Substitutions in a nanobody against a Rothia chemotaxis protein

The target was a chemotaxis protein from Rothia.

Target sequence: MSNPVDSRQTVYGIPENIAYVHSEEFAKYSPTATYLANLANGELSVLQDSASIIWSIFEDPMSLQDAIDVLCEMYEQPIETMGPQIEGFIPELLSKGLLEAR

Starting nanobody (VHH), numbered sequentially along the chain: EVQLVESGGGVVQPGGSLRLSCAASGFTIRNYFLYWYRQAAGIERELIASIMPADSTNYVDSVKGRFTISRDNSENTMYLQMNSLRAEDTGLYYCAAADMGKFYIDGTELYWGQGTLVTVSS

Modelled complex:
Amino acid sequence: MSNPVDSRQTVYGIPENIAYVHSEEFAKYSPTATYLANLANGELSVLQDSASIIWSIFEDPMSLQDAIDVLCEMYEQPIETMGPQIEGFIPELLSKGLLEAR
Amino acid sequence: EVQLVESGGGVVQPGGSLRLSCAASGFTIRNYFLYWYRQAAGIERELIASIMPADSTNYVDSVKGRFTISRDNSENTMYLQMNSLRAEDTGLYYCAAADMGKFYIDGTELYWGQGTLVTVSS
């Protein structure tokens, strides 16, 4: 039985096969960017702005609810607005193999 | 309708100053990442300054210490104060905005202004 609160208890982390760099060199072109390589298949990805920040929070594995709480506090944004937006991004990260459920 | 309108460009002597404005309508700038880009003739548009919703700012090395990005949420307007201008600062200056609530892999959705021309010449 899923509802947004219950599904938000899943802990996510970054797969071991993802190499990444948060580069101040690349910040010249986007102030918040993460460059990712999937070492299993060679696929390259770039996350910019909020996408970079959201993904990066899971460098320390945590539940989706905890991530939403931290991000909303950091950006002074209402959980009612930003929470569903962050939650909706998770399936995309999972399908690209950039995030995994733990 | 989302719009960004730049103003404040003009002709200035080297060493001079200009203040660019970027007035936003159709959205509240508080919830957006805001950027200034510039484009010199024959060159790709480059990001030069940014300001995040929590007022965290970043600059490329070529403008650091000379340019200051700021915003006024009550006026729904972003600014770029440009001091100690050099000939290489000549170009079209664009403001841009990204909705912090939209997230993309391998992409971004930016709203752009029309640009304002800055000419630094003696």

All structures and binding outcomes here were computed, and none was measured.

Round 1 made D106L in the binder's CDR3 and was predicted to weaken binding. The aspartate had paired backbone to backbone with target V46 and also hydrogen bonded to that backbone through its side chain. With leucine, the binder could not be placed reliably on the target. Leucine's side chain cannot form hydrogen bonds, which probably cost the loop an anchor on this target strand. The starting design remained the reference, the best design so far and the basis for the next variant.

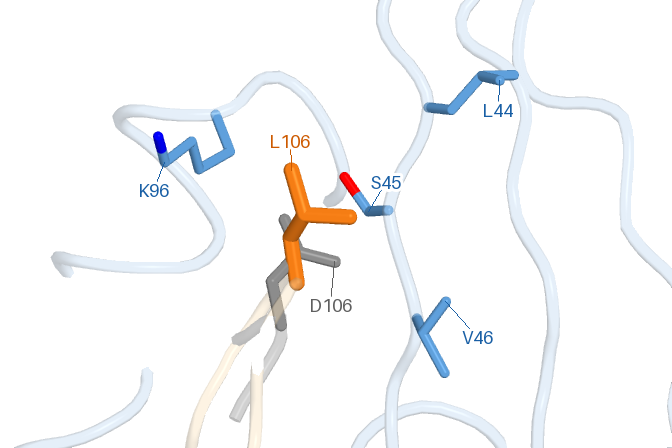
D106L beside target L44, S45, V46 and K96, with the old side chain in gray, the new one in orange and target residues in blue. Throughout, dashed lines are the polar contacts of just the one model drawn; a bond that most other predictions lack is treated as absent in the text.

Round 2 made G101L, also in CDR3, and gave a predicted gain in binding. Glycine had only grazed target Q85, whereas leucine lay against target M82. A nonpolar side chain resting on methionine can bury surface that glycine leaves open, a likely source of the gain. G101L was carried forward into the new reference.

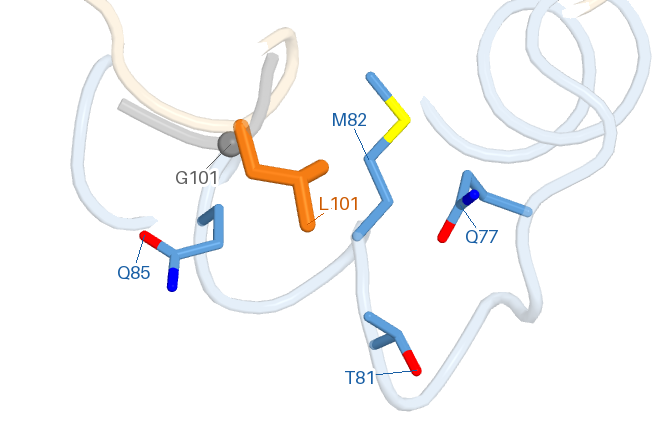
G101L with target Q77, T81, M82 and Q85.

In round 3, S56Q in CDR2 left predicted binding about the same. Neither serine nor the longer glutamine kept a consistent contact with the target, so the extra reach apparently found no partner. The substitution was not kept.

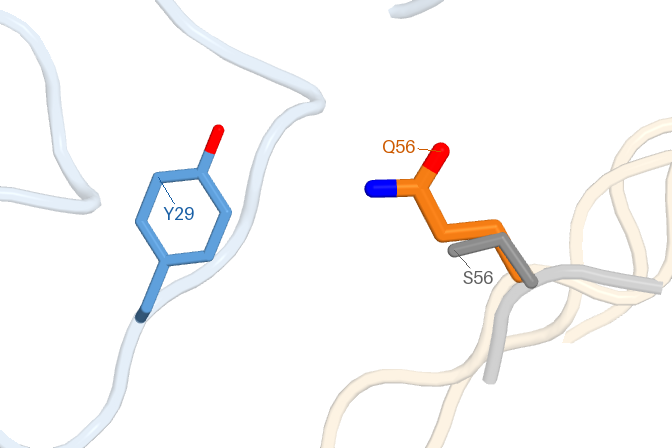
S56Q shown with target Y29.

Round 4 tested Y59F in CDR2, with no appreciable change in predicted binding. The tyrosine had brushed target F26, and phenylalanine, which lacks its hydroxyl, made no lasting contact. Elsewhere, binder P53 came against target Y75. These shifts appeared to matter little on balance, and the reference stood.

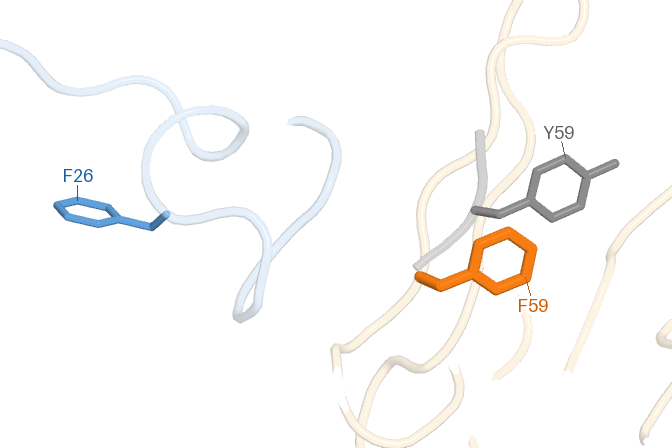
Y59F shown with target F26.

Round 5 introduced P53L in CDR2 and was predicted to strengthen binding greatly. Proline had made no stable contact, while leucine reached I53 and Y75, both in target helices. The longer hydrophobic side chain probably covered a nonpolar patch between the isoleucine and the aromatic ring, and releasing proline's backbone constraint may also have helped. The gain came even though binder F103 lost touch with target I86 and binder T108 lost a hydrogen bond to target D49. The reference now carried G101L and P53L.

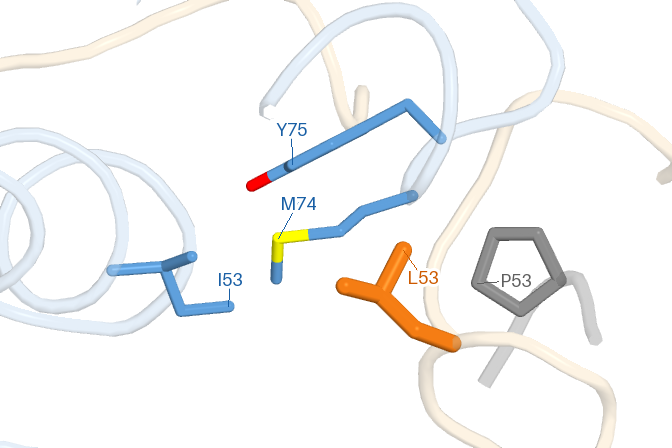
P53L with target I53, M74 and Y75, the old binder laid onto the new pose.

Round 6 combined L101D and F103Q in CDR3, and the variant was a far poorer predicted binder. In the reference, binder L101 rested on target Q77 and M82, and binder F103 sat among target S50, A51, I54, M82, Q85 and F89. No dependable pose emerged for the variant. Putting a charge and a polar amide against this largely nonpolar surface would plausibly cost both packing and hydration, but the loss could not be divided between the substitutions. Neither was kept.

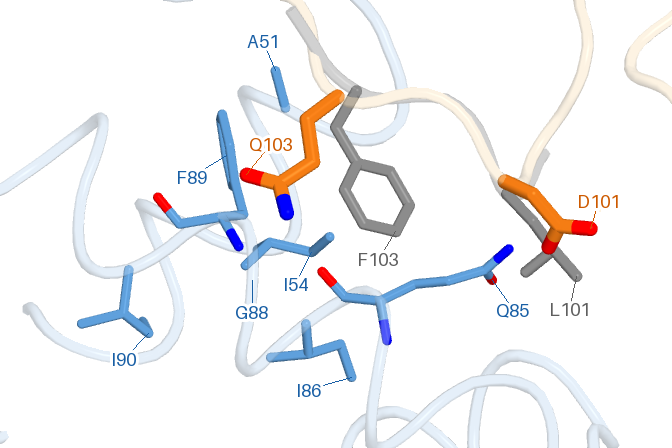
F103Q and L101D with target A51, I54, Q85, I86, G88, F89 and I90, the variant laid onto the earlier design's pose.

Round 7 made L101P and produced a large predicted loss of binding. Leucine had lain against target Q77 and M82, but the proline complex was too uncertain for contacts to be read. Proline has a shorter reach, lacks a backbone NH and restricts the chain, so it may have distorted CDR3 as well as removing packing. The reference kept leucine.

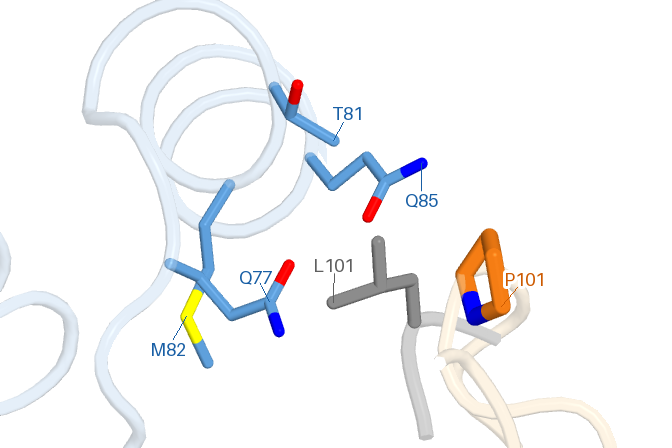
L101P with target Q77, T81, M82 and Q85.

Round 8 paired Y59F in CDR2 with L110V in CDR3, and predicted binding stayed level with the reference. Binder position 59 again gave up its faint touch on target F26, and neither leucine nor valine at binder position 110 engaged the target consistently. The backbone of binder L101 gained a hydrogen bond to target Q85, and binder F103 regained target I86, without a net benefit. Both substitutions were dropped.

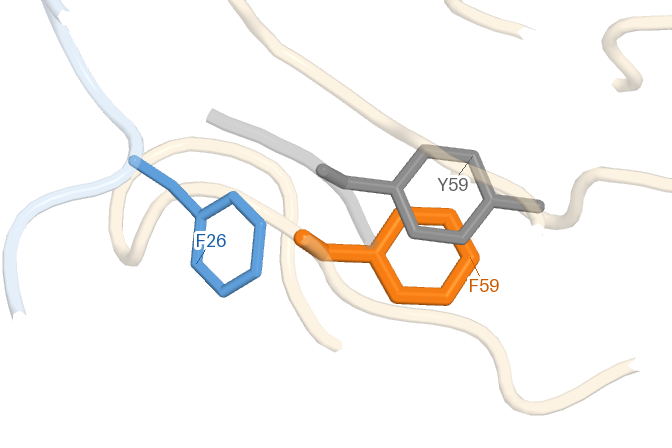
Y59F from the paired variant, with target F26.

In round 9, N31Y in CDR1 was predicted to leave binding essentially unchanged. Asparagine had hydrogen bonded to target Q77, which the bulkier tyrosine only skimmed. Binder L101 also lost contact with that glutamine, while binder F103 picked up target I86. Either the hydrogen bond contributed little, as is common when water can stand in, or the changes offset one another. The reference retained N31.

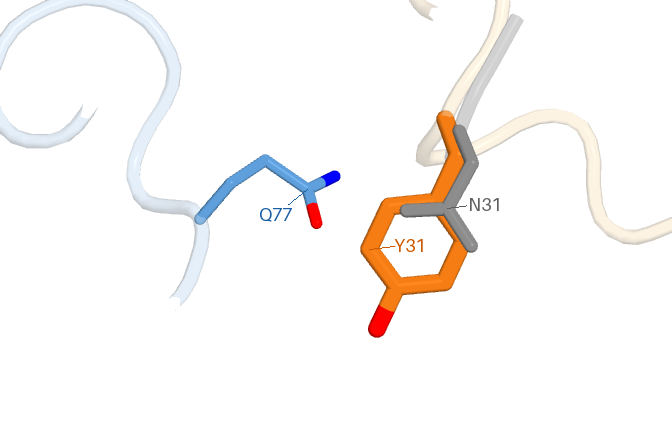
N31Y shown with target Q77.

Round 10 made F33M in CDR1, and the variant was predicted to bind much more weakly. Phenylalanine had spanned target D49, S50 and Y75, and methionine kept D49 and S50 but missed Y75. Binder L47 and N58 also came away from target F26, and binder F103 exchanged target A51 for I86. A restored hydrogen bond from binder T108 to target D49 did not compensate. The flat, rigid ring probably helped seat the binder in a way that a flexible chain could not, and F33 stayed in the reference.

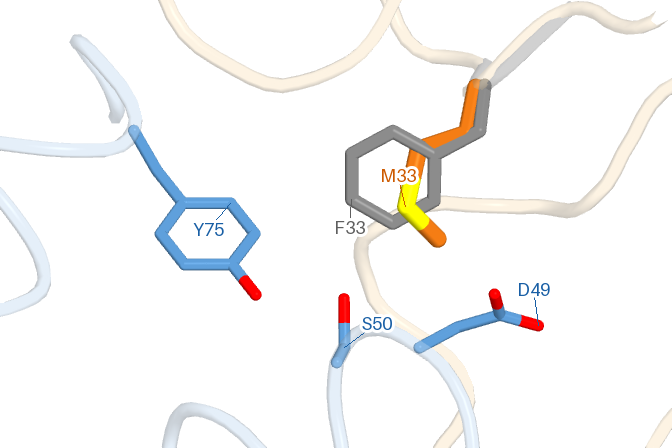
F33M with target D49, S50 and Y75.

Round 11 tested D106F in CDR3, which was predicted to weaken binding severely. In this reference, the aspartate touched target S45, held the target V46 backbone through hydrogen bonds and formed a salt bridge with target K96. Phenylalanine maintained none of these. Binder I105 also lost target L98, while binder F103 and T108 shifted as in round 10. Together with round 1, this suggested that the site depended on a small polar or acidic group that hydrophobic bulk could not replace. The reference was unchanged.

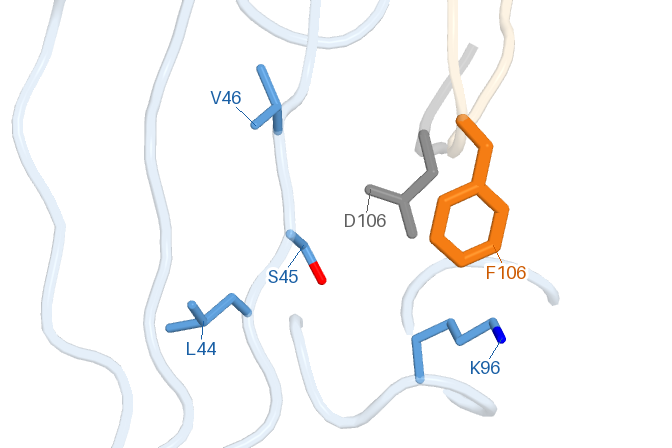
D106F with target L44, S45, V46 and K96.

Round 12 made L101G, a return to the starting residue, and gave a predicted loss of binding. Packing against target Q77 and M82 gave way to a glancing contact with target Q85. Binder F103 regained target I86 and binder T108 regained its bond to target D49, but these did not make up the difference. The result mirrored round 2 and indicated that L101 still contributed with P53L present, so it stayed.

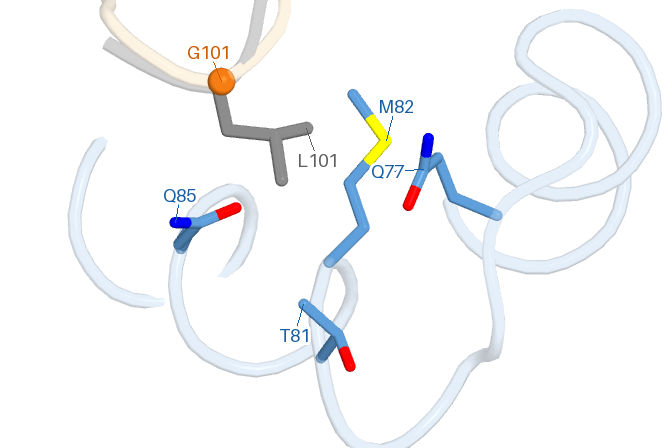
L101G with target Q77, T81, M82 and Q85.

Round 13 combined I105V and T108I in CDR3, yielding a better predicted binder. The smaller valine kept isoleucine's contacts with target L47, F89, E92 and L98, gave up target L93 and K96, and added a backbone hydrogen bond to target E92. Threonine at binder position 108 had rested on target Q48, and isoleucine extended that packing to target D49. Binder M52 also reached target D49, and binder F103 regained target I86. The loop may have settled more closely, but neither substitution was tested alone, so the gain belonged to the pair. Both entered the reference.

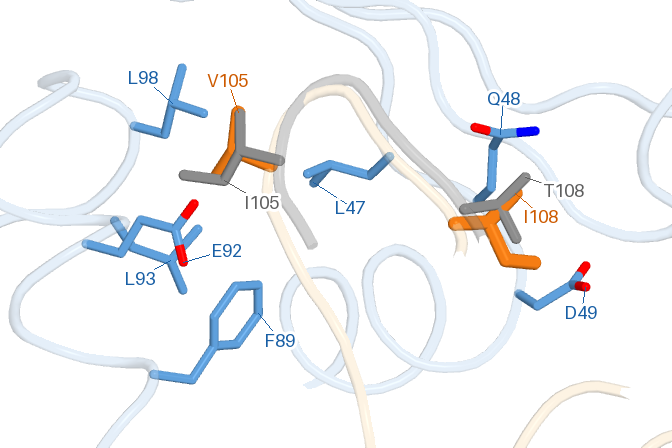
I105V and T108I with target L47, Q48, D49, F89, E92, L93 and L98.

Round 14 brought together F33Y in CDR1 and L101I in CDR3, and the variant was predicted to bind about as tightly as the reference. Tyrosine stayed against target D49 and made hydrogen bonds to target S50 and Y75, where phenylalanine had packed. Isoleucine met target Q77 and M82 just as leucine had, and binder L53 traded target I53 for M74. Preserving an aromatic ring and a branched aliphatic chain seemed to preserve the fit, although opposing effects could have cancelled. The pair was not carried forward.

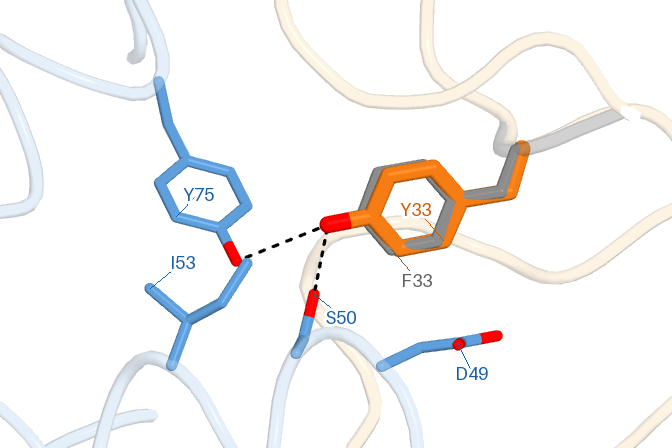
F33Y with target D49, S50, I53 and Y75.

Round 15 made S50M in the binder's CDR2, and the predicted loss of binding was large. Serine had made only light contact with target F26 and P31, whereas methionine pressed against target P31. The contacts did not explain the loss. One possibility was that the longer side chain crowded a tight space beside this target loop. The reference kept serine.

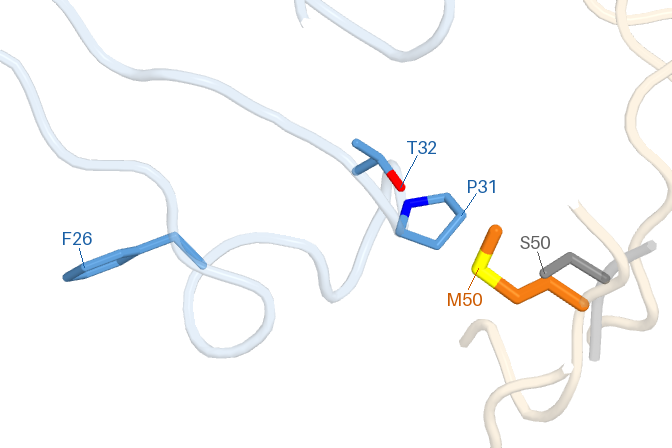
Binder S50M with target F26, P31 and T32.

Round 16 tested L101F in CDR3 and was predicted to weaken binding. Phenylalanine met the same target residues as leucine, Q77 and M82, but binder F33 lost its contact with target Y75. The wider ring may have disturbed neighbouring packing without finding new partners of its own. The substitution was not kept.

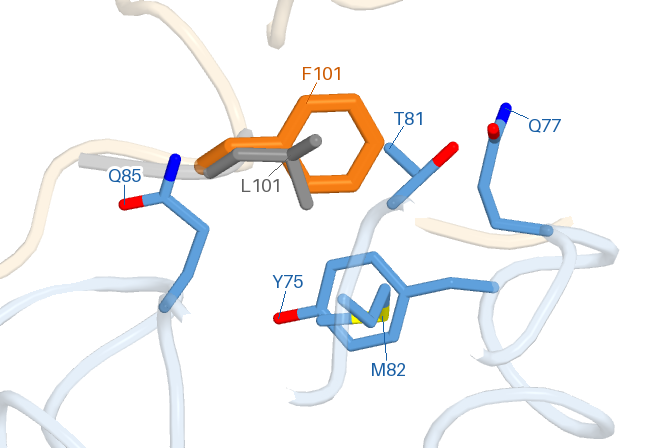
L101F with target Y75, Q77, T81, M82 and Q85.

The best design overall was the reference set in round 13. It carried P53L, G101L, I105V and T108I and was predicted to bind far more tightly than the start, with a confidently modelled interface.

Final sequence: EVQLVESGGGVVQPGGSLRLSCAASGFTIRNYFLYWYRQAAGIERELIASIMLADSTNYVDSVKGRFTISRDNSENTMYLQMNSLRAEDTGLYYCAAADMLKFYVDGIELYWGQGTLVTVSS

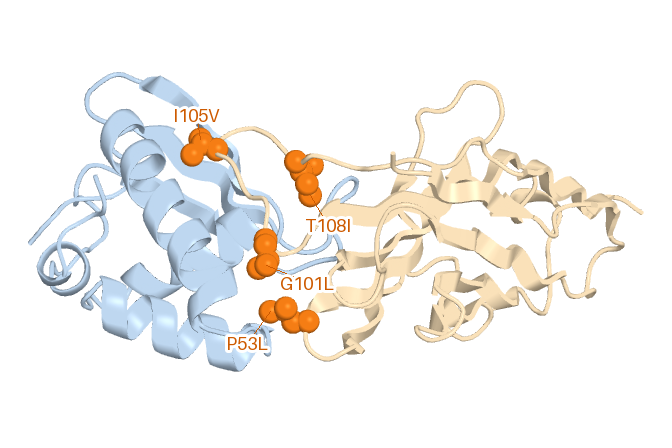
The whole final complex, with the target in pale blue, the binder in pale orange and the side chains that differ from the start as orange spheres.

Against this target, the predictions favored a binder that covered the helical surface with well-sized hydrophobic side chains. Leucine at binder position 53, against target I53 and Y75, gave the largest predicted gain. Binder position 101 suited a branched aliphatic residue against target Q77 and M82: leucine outperformed glycine, proline and phenylalanine, and isoleucine was tolerated alongside F33Y. Binder position 33 appeared to need an aromatic ring reaching target Y75. Binder F103 lay among target A51, I54, I86 and F89, though its importance was tested only together with position 101. Binder V105 and I108 were favored as a pair.

The predictions also favored keeping binder D106, hydrogen bonded to the target strand at V46, and the small serine at binder position 50 near target P31. They argued against hydrophobic replacements at binder position 106, methionine at 33 or 50, and the polar pair D101 and Q103. The substitutions tried at binder positions 31, 56, 59 and 110 made little difference to predicted binding.